# What does this bacterial HXTX-domain surface ask of a binder?

The target is a phosphoesterase HXTX domain-containing protein from Bacteria.

Target sequence: MENRTHNTAIVIIPPEDVWRPIQAIRQKHDRKLRRWMPHITLIYPFRPQSEFERAAEELAPVCRTIQPFDVELVTFRIFEHGKGYYTVWLAPEPEEPLLDLHAAVWTAVSRQDEFAPVIGRFKPHLSVGQARGTASMVKLVDELQADWTPVRFAVSAVHLIWRGNGRDDAFRIAKSLPLDER

Starting design, a minibinder: MEEELEELIFELILKFFKKNPGSEIFREDFIEYVLEELKELREEFGFFGISEETVREIVEDVVDDFLDHYGEP

The predicted pose of the binder on its target:
Amino acid sequence: MENRTHNTAIVIIPPEDVWRPIQAIRQKHDRKLRRWMPHITLIYPFRPQSEFERAAEELAPVCRTIQPFDVELVTFRIFEHGKGYYTVWLAPEPEEPLLDLHAAVWTAVSRQDEFAPVIGRFKPHLSVGQARGTASMVKLVDELQADWTPVRFAVSAVHLIWRGNGRDDAFRIAKSLPLDER
Amino acid sequence: MEEELEELIFELILKFFKKNPGSEIFREDFIEYVLEELKELREEFGFFGISEETVREIVEDVVDDFLDHYGEP
């Protein structure tokens, strides 16, 4: 698929009743607060919004076969980008159902070689911000972890999200695909 | 114009990984790669009416968005 765009994605979104502690961190530390809701990315970039009806038709049968599952956001971790640039993120646990969900979603919509993972392995994560400088990053992670009460929620749907082309446009949900479709 | 530049930058990032699957790359390397690829399109930057400083800001924003979603190489 050569029609990938940076303004769409397939994501997991925590229910709004657990956003408050996450957004409190993101308000202070996440430059992307306005663009992205809290989320765990499954596929990014994805197809143009005009293809979402068809993408939903591809995903819905797969989603119906997958049982909803609980995850807990417990541990802050980092990605290192060199020269003291870091992403700070919450690690959802257990990972295995997320890895299975990602594989199922990927197979349903990204069977082409051009849809192969752009970067290595899928690593489930919920980004909460960016840090600059190793000492500052370590201090921030330690402080966040010390004050954090684990957040638990059910993964019961995946979402196709899109944004407009403006730099300030925020992602919005276009389609939601329930797991275990009763 | 800036929206078109963001799409171009993202396409350059994807082209990099298509040509170099599984490659490890750090933030500065992505930024420099994209800026180097954009040099031959320098006349198009002027065509877009976008300053060199604004181009760099947009490149950093797109690269940072990408890195926040794909993590460590």

Every structure and every verdict on binding below comes from computation, not from an experiment.

## R27F + E28Q

Problem: The baseline is the starting design. At the beginning of the binder's helix 2, R27F replaces a long, positive side chain with an aromatic ring, and E28Q removes a negative charge while keeping the size. Does the target accept the pair?

Solution: The pair is predicted to bind worse, so the baseline stays as it is. R27 shares a backbone hydrogen bond with target H81 and lies against target H81 and Y85; F27 only grazes H81. E28 rests on target K83, and Q28 has just slight contact there and at H81. One likely factor is that neither new side chain carries the charge of the old one.

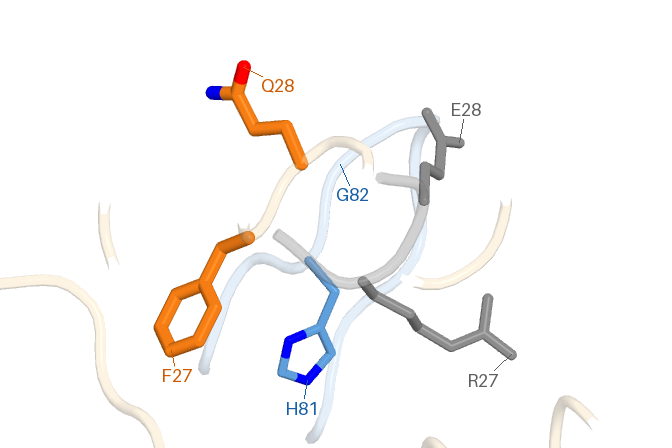
Close-up of R27F + E28Q with target H81 and G82, the old binder laid onto the new pose; old side chains are gray, new ones orange and the target's residues blue. Here and below, any dashes link polar atoms that lie close in one sampled model; the description keeps to bonds found in a majority of the models.

## L14W + H69K

Problem: L14W puts a much bulkier side chain on the binder's helix 1, and H69K puts a flexible, positive one on helix 3. Do size and charge help here?

Solution: This trial is a predicted loss. L14 sits against target P45, but W14 finds no lasting contact with the target. K69 keeps much of what H69 has, touching target W36, T41 and Y44 and hydrogen bonding to H39, though it no longer packs against H39. Tryptophan may simply be too large for the spot leucine fills. The baseline is unchanged.

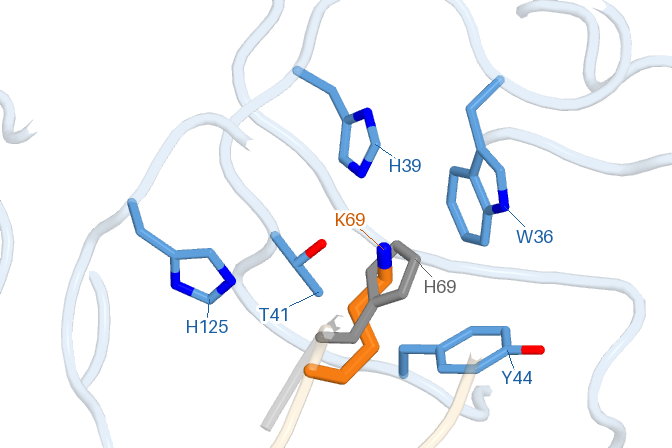
Close-up of H69K with target W36, H39, T41, Y44 and H125.

## E3L + R27E

Problem: E3L makes a position on helix 1 greasy, and R27E reverses the charge at the start of helix 2. What happens when both go in together?

Solution: The two are predicted to weaken binding by a large margin, and neither is kept. In the baseline, E3 rests on target N165, while R27 holds H81 through the backbone and covers H81 and Y85. With the swaps, the model settles on no trustworthy arrangement, so the new contacts cannot be read. The charge reversal at 27 may contribute, but the contacts cannot show it.

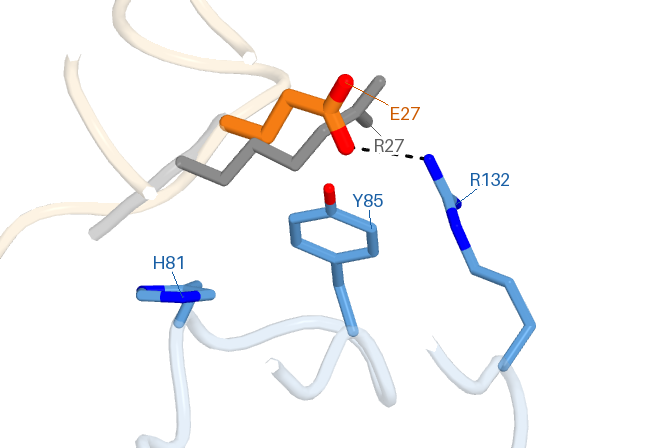
Close-up of R27E with target H81, Y85 and R132.

## K18E + H69E

Problem: Both swaps bring in a negative charge, K18E on helix 1 and H69E on helix 3. Is more acid what this surface wants?

Solution: Together they are predicted to strengthen binding, and both are carried forward into a new baseline. K18 has only a passing contact with target E114; E18 forms a salt bridge with R4 and touches F115. E69 gains a salt bridge with target K32, hydrogen bonds to H39 and T41, and a backbone hydrogen bond to H125, while still lying on W36 and Y44. Opposite charges offer a plausible reason. There is a cost, since the binder's D61 trades target K32 and R35 for R167, and the trial cannot say which swap matters more.

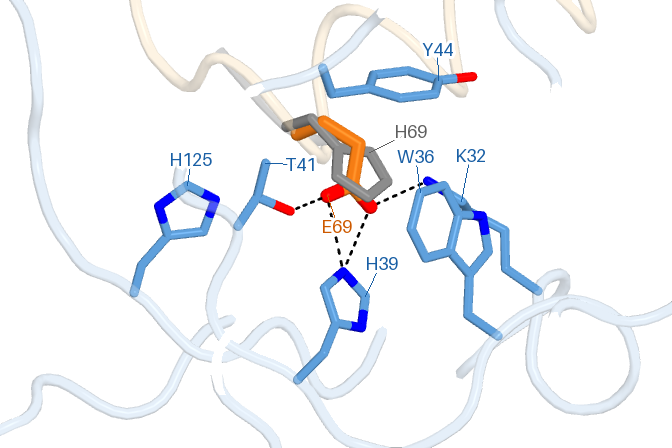
Close-up of H69E with target K32, W36, H39, T41, Y44 and H125.

## E2D + L67T

Problem: Starting from the baseline with E18 and E69, E2D shortens an acidic side chain near the start of helix 1, and L67T swaps a greasy side chain on helix 3 for a smaller, more polar one. Are such modest changes harmless?

Solution: They are not, by prediction: the pair binds worse and is dropped. E2 pairs with target R167, while D2 keeps no lasting contact, perhaps because it is shorter. T67 still rests on target H81, as L67 does. Nearby, the binder's D68 loses its backbone hydrogen bond to S127 and its packing on Q130.

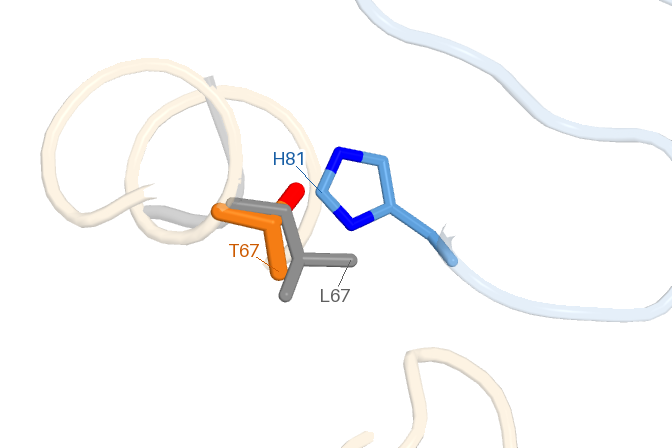
Close-up of L67T with target H81.

## E7K + D68S

Problem: E7K flips a charge from negative to positive on helix 1, and D68S puts a small, neutral side chain on helix 3. Can the interface absorb both?

Solution: A predicted loss follows, and the baseline stands. E7 hydrogen bonds to target T5 and H6 and lies against them, whereas K7 hardly meets H6. D68 covers target K32, T87 and Q130, with a salt bridge to K32 and several hydrogen bonds; S68 keeps only hydrogen bonds to H125 and S127. Serine's small size probably explains the lost coverage at 68. The two effects cannot be separated here.

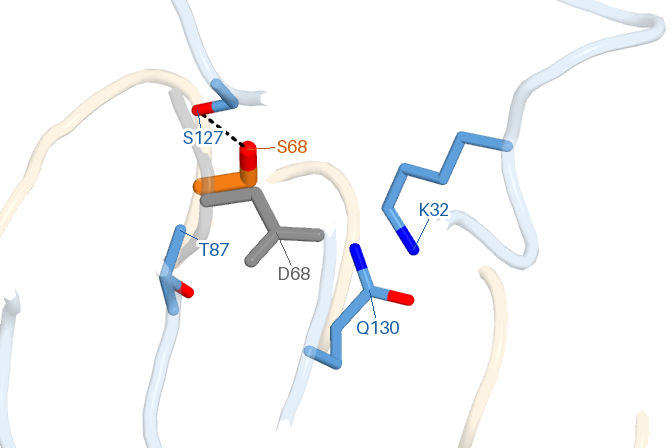
Close-up of D68S with target K32, T87, S127 and Q130.

## E3H + F26N

Problem: E3H places a ring on helix 1 where an acid stood, and F26N replaces an aromatic side chain with a small polar one in the loop before helix 2. Which way does the balance tip?

Solution: Neither way: binding is predicted to be about the same, and the baseline is kept. H3 still rests on target N165 and adds a hydrogen bond to it. N26 has only slight contact with target H81 and G82, which F26 covers well. The salt bridges from the binder's E2 to R167 and E18 to R4 also vanish. The new bond may offset some of this, but the contacts do not fully explain the tie.

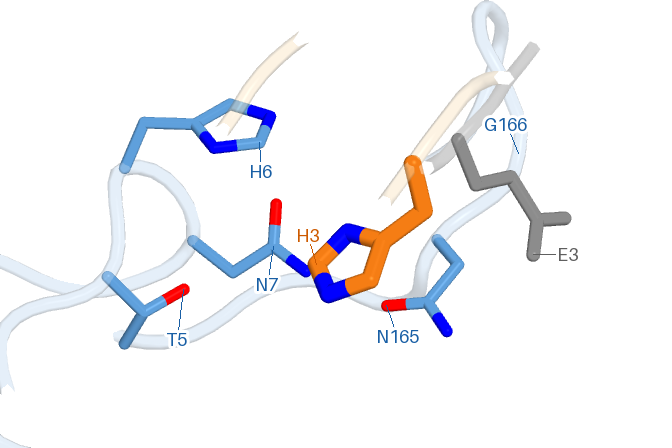
Close-up of E3H with target T5, H6, N7, N165 and G166.

## E28L + E72N

Problem: Two acids go. E28L puts a greasy side chain on helix 2, and E72N puts a smaller neutral one in the tail after helix 3. Are those charges needed?

Solution: The predictions suggest that at least one of the acids is useful, for the pair is predicted to weaken binding and is not kept. L28 still touches target K83 but, being uncharged, cannot form the salt bridge E28 makes. E72 lies on target F79 and hydrogen bonds to the backbone of E80; N72 merely brushes E80 and R121. The loss could come from either end.

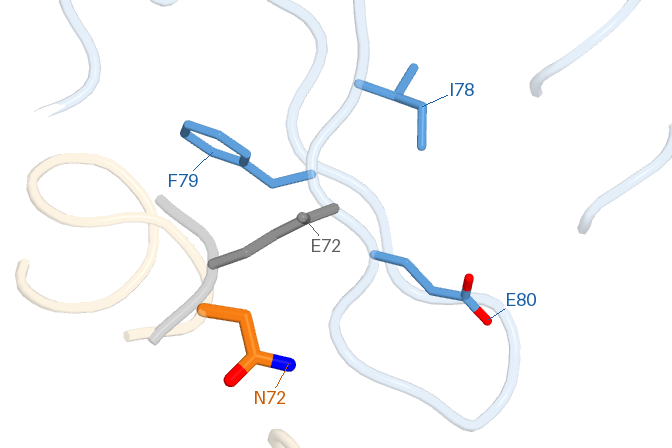
Close-up of E72N with target I78, F79 and E80.

## E7Q + E69Q

Problem: Glutamine is nearly the same size as glutamate but neutral. With E7Q on helix 1 and E69Q on helix 3, does shape alone suffice?

Solution: Apparently not, as the trial is a predicted loss and the baseline holds. Q7 keeps a hydrogen bond to target H6 and gains one to the backbone of R4, but loses T5. Q69 keeps target W36, H39, T41 and Y44, yet gives up the salt bridge with K32 and the backbone hydrogen bond to H125. Since size hardly changes, the missing negative charge is the likelier reason.

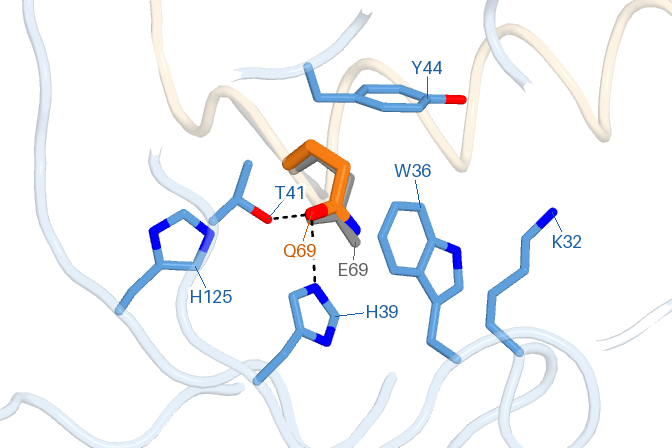
Close-up of E69Q with target K32, W36, H39, T41, Y44 and H125.

## E2D + R27H

Problem: E2D returns, now beside R27H, which exchanges the long arginine of helix 2 for a shorter ring. Can histidine stand in?

Solution: Binding is predicted to be far worse, so both are left out. D2 again loses target R167. H27 still lies on target Y85 but gives up H81, both the backbone hydrogen bond and the packing. Histidine's shorter reach may be part of this. Elsewhere, the binder's D68 ends up near D30 of the target, a pairing of like charges.

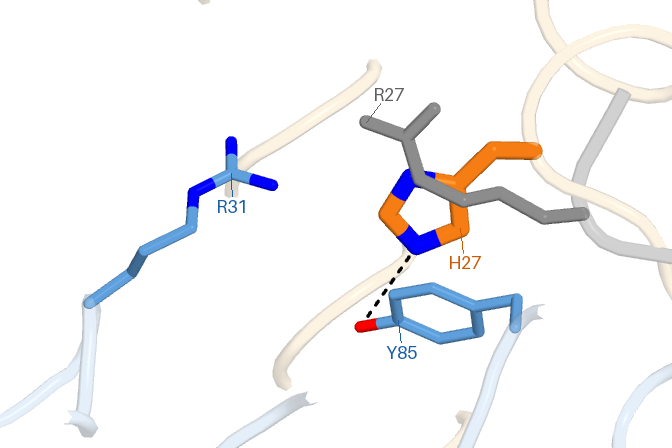
Close-up of R27H with target R31 and Y85, the old binder laid onto the new pose.

## E11Q + D68I

Problem: E11Q neutralizes an acid on helix 1, and D68I replaces an acid rich in polar contacts on helix 3 with a greasy, branched side chain. Is that too much to give away?

Solution: The pair is predicted to bind better, and both swaps join E18 and E69 in the new baseline. E11 has no lasting contact, while Q11 hydrogen bonds to the backbone of target R4. I68 loses the salt bridge with K32 and the contacts with T87 and S127, but still covers K32 and Q130 and keeps its backbone hydrogen bond to H125. Isoleucine's bulk, which serine lacks, may be what keeps that coverage. The binder's D61 also regains target K32 and R35. The trial does not isolate either swap.

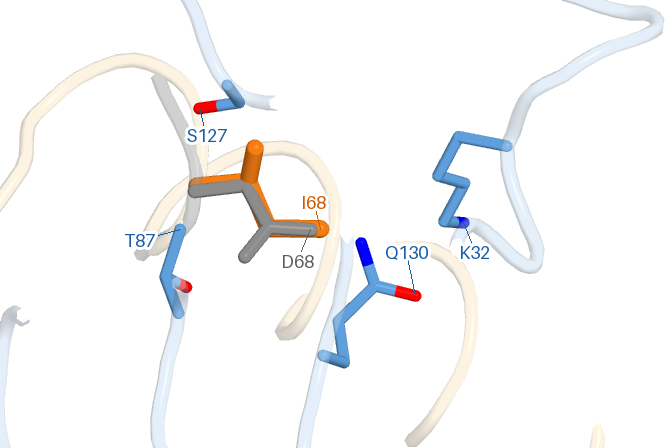
Close-up of D68I with target K32, T87, S127 and Q130.

## E7Q + F26W

Problem: E7Q is tried on this newer baseline, alongside F26W, which enlarges the aromatic side chain in the loop. Does a bigger ring make up for a lost charge?

Solution: No: the result is a predicted loss, and the baseline remains. W26 keeps target H81 and G82 and adds E80. Q7, however, only skims T5 and H6, where E7 makes hydrogen bonds to both. The binder's Q11 also loses the backbone of R4, and L14 leaves P45. The weakened hold around T5 and H6 is a reasonable suspect.

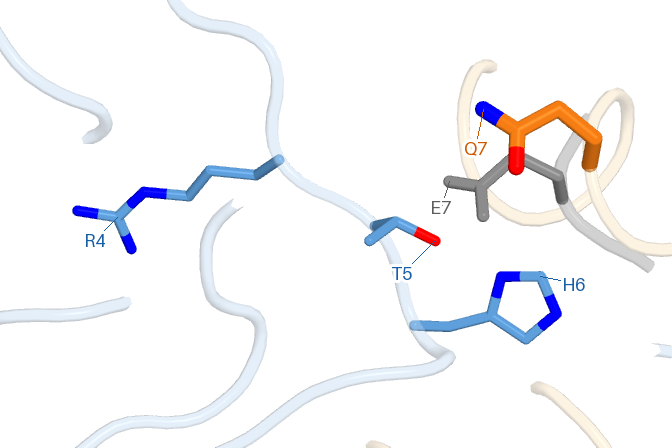
Close-up of E7Q with target R4, T5 and H6.

## E3I + E69A

Problem: E3I makes position 3 greasy, and E69A cuts the side chain at 69 down to almost nothing. How much does helix 3 depend on that glutamate?

Solution: The trial is predicted to weaken binding, and neither swap is adopted. I3 stays on target N165, much as E3 does. A69 touches only Y44, losing W36, the contacts with H39 and T41, and the backbone hydrogen bond to H125. Alanine is probably too small to reach them, though I3 may also play a part.

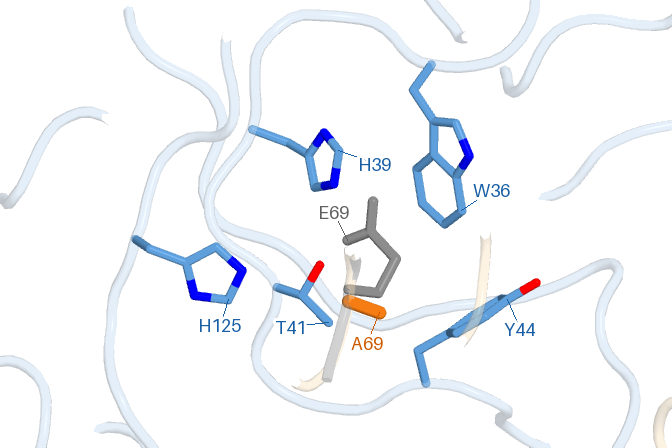
Close-up of E69A with target W36, H39, T41, Y44 and H125.

## E6Q + L67K

Problem: E6Q neutralizes an acid on helix 1, and L67K puts a positive charge in place of a greasy side chain on helix 3. Does the complex hold?

Solution: It fares far worse by prediction, and the baseline is untouched. E6 pairs with target R163, and L67 rests on H81. With the swaps, the modelled arrangement is too uncertain to read any new contacts. Glutamine cannot form a salt bridge with R163, which may matter, but the share of each swap stays unknown.

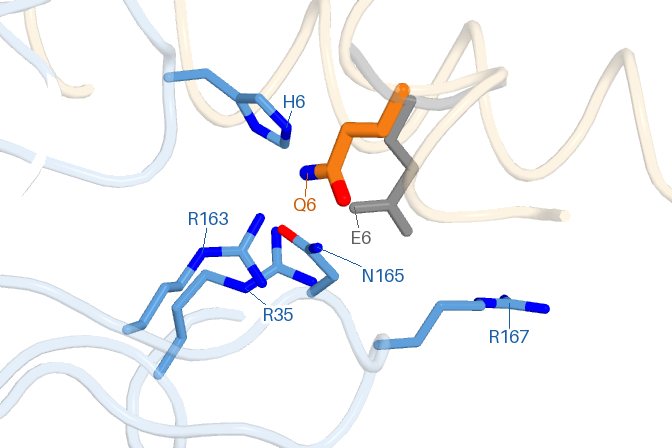
Close-up of E6Q with target H6, R35, R163, N165 and R167, the variant laid onto the earlier design's pose.

## D61Q + E69Q

Problem: Helix 3 now gives up two acids at once, through D61Q and E69Q. How well does it manage without them?

Solution: Badly: this is a large predicted loss, and both acids stay in the baseline. D61 forms salt bridges with target K32 and R35, plus a backbone hydrogen bond to K32; Q61 just grazes K32. Q69 keeps nearly all of E69's contacts. The lost charge at 61, facing two positive target residues, is a likely contributor. The binder's D65 also drops its hydrogen bond to W36.

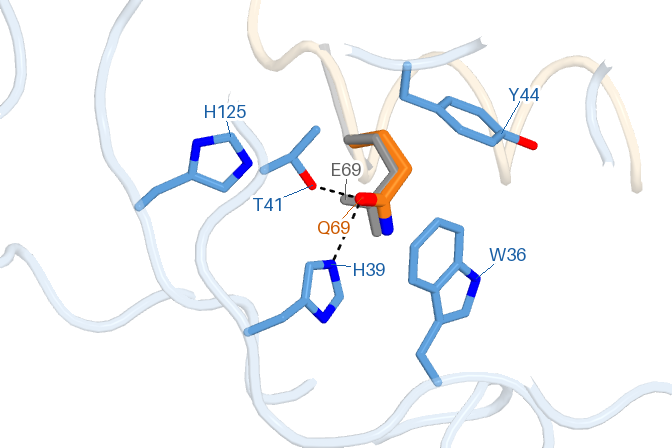
Close-up of E69Q with target W36, H39, T41, Y44 and H125.

## Q11E + R27Q

Problem: Q11E restores the original acid on helix 1, and R27Q tries a shorter, neutral side chain on helix 2. Is either one tolerable?

Solution: As a pair, they are predicted to bind far worse and are not kept. E11 loses the hydrogen bond to the backbone of target R4. Q27 keeps the backbone hydrogen bond with H81 and some contact with Y85, but loses its packing on H81 and the hydrogen bond to Y85. Glutamine's shorter, uncharged side chain may explain the weaker grip.

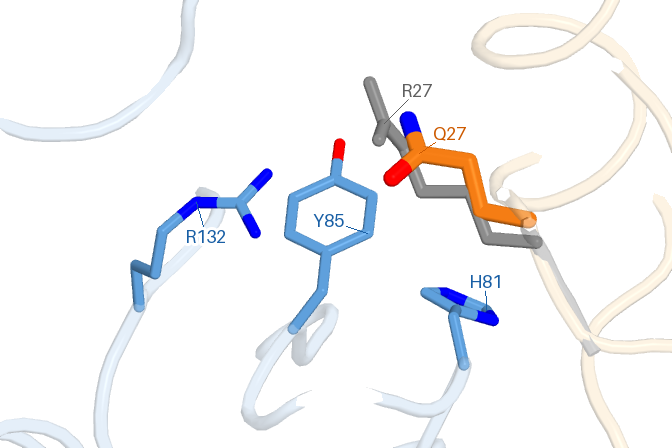
Close-up of R27Q with target H81, Y85 and R132.

## E6Q + R27Y

Problem: E6Q comes back, this time with R27Y, an aromatic side chain that also carries a polar group. Does tyrosine suit helix 2 better?

Solution: The pair is still a predicted loss, and the baseline stands. Y27 keeps H81 and Y85 covered, along with the backbone hydrogen bond, but not the side chain's hydrogen bond to Y85. Q6 hydrogen bonds to target R163 and to the backbone of N165. That looks like a fair exchange, yet a neutral side chain cannot replace a salt bridge, which may be the shortfall.

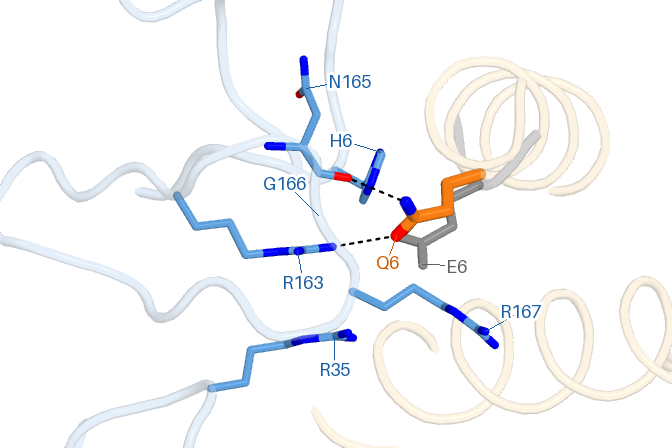
Close-up of E6Q with target H6, R35, R163, N165, G166 and R167.

## D64M + L67F

Problem: On helix 3, D64M turns an acid into a greasy side chain, and L67F turns a greasy side chain into a larger aromatic one. Does more nonpolar surface pay off?

Solution: The prediction is a large loss, so neither swap is carried forward. D64 forms a salt bridge with target R31, which uncharged M64 cannot do; it lies on H81 instead. F67 still rests on H81, as L67 does. The binder's D65 loses W36, and E69 loses its backbone hydrogen bond to H125. The missing partner for R31 is one plausible cause.

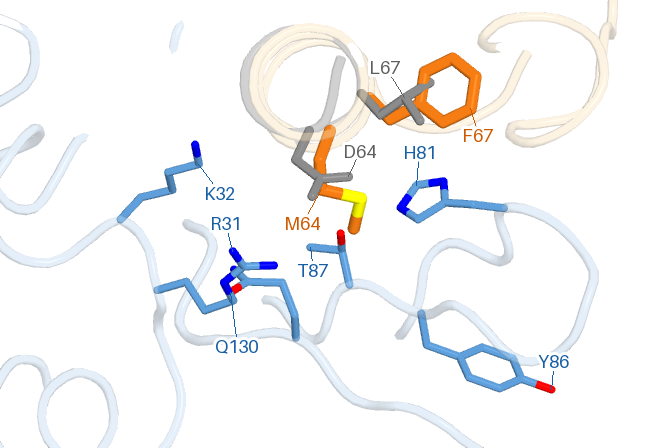
Close-up of D64M + L67F with target R31, K32, H81, Y86, T87 and Q130.

## The overall best design

The best design is the last baseline, the start plus E11Q, K18E, D68I and H69E. It is predicted to bind far better than the start.

Final sequence: MEEELEELIFQLILKFFEKNPGSEIFREDFIEYVLEELKELREEFGFFGISEETVREIVEDVVDDFLIEYGEP

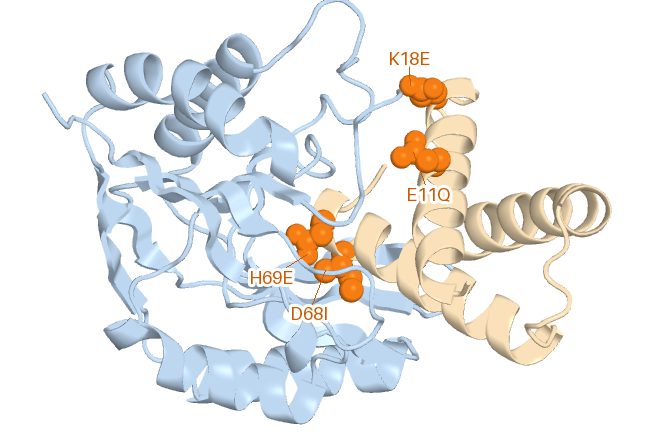
The whole final complex, with the target pale blue, the binder pale orange and the side chains that differ from the start shown as orange spheres.

## What this target wants from a binder

The predictions favor acids facing the target's positive residues. On the binder's helix 3, that means D61 toward K32 and R35, D64 toward R31, and E69 beside W36, H39 and T41. At 69, the histidine, lysine, glutamine and alanine versions all trail glutamate, though always with a second swap present. On helix 1, E6 faces R163 and E7 holds T5 and H6; every trial that replaces either is a predicted loss.

Position 27 favors arginine, against H81 and Y85. Phenylalanine, glutamate, histidine, glutamine and tyrosine all appear in losing pairs, so the pattern is consistent even though no swap is tested alone.

Some places favor nonpolar side chains of the right size. L14 meets P45 and L67 meets H81, and no replacement tried at either belongs to a winning pair. Position 68 seems to suit isoleucine, which covers K32 and Q130, better than small serine. Acid is therefore not the answer everywhere.

Other positions are less settled. Positions 3 and 26 tolerate histidine and asparagine together without a predicted change. Q11 may help by reaching the backbone of R4. K18E arrives in a winning pair, but E18 has no listed contact in the final interface, so its own value is unclear.

What to avoid, then, is removing acids that face arginine or lysine, shortening or neutralizing R27, and adding bulk at 14 or 67 in the hope that a larger side chain grips better.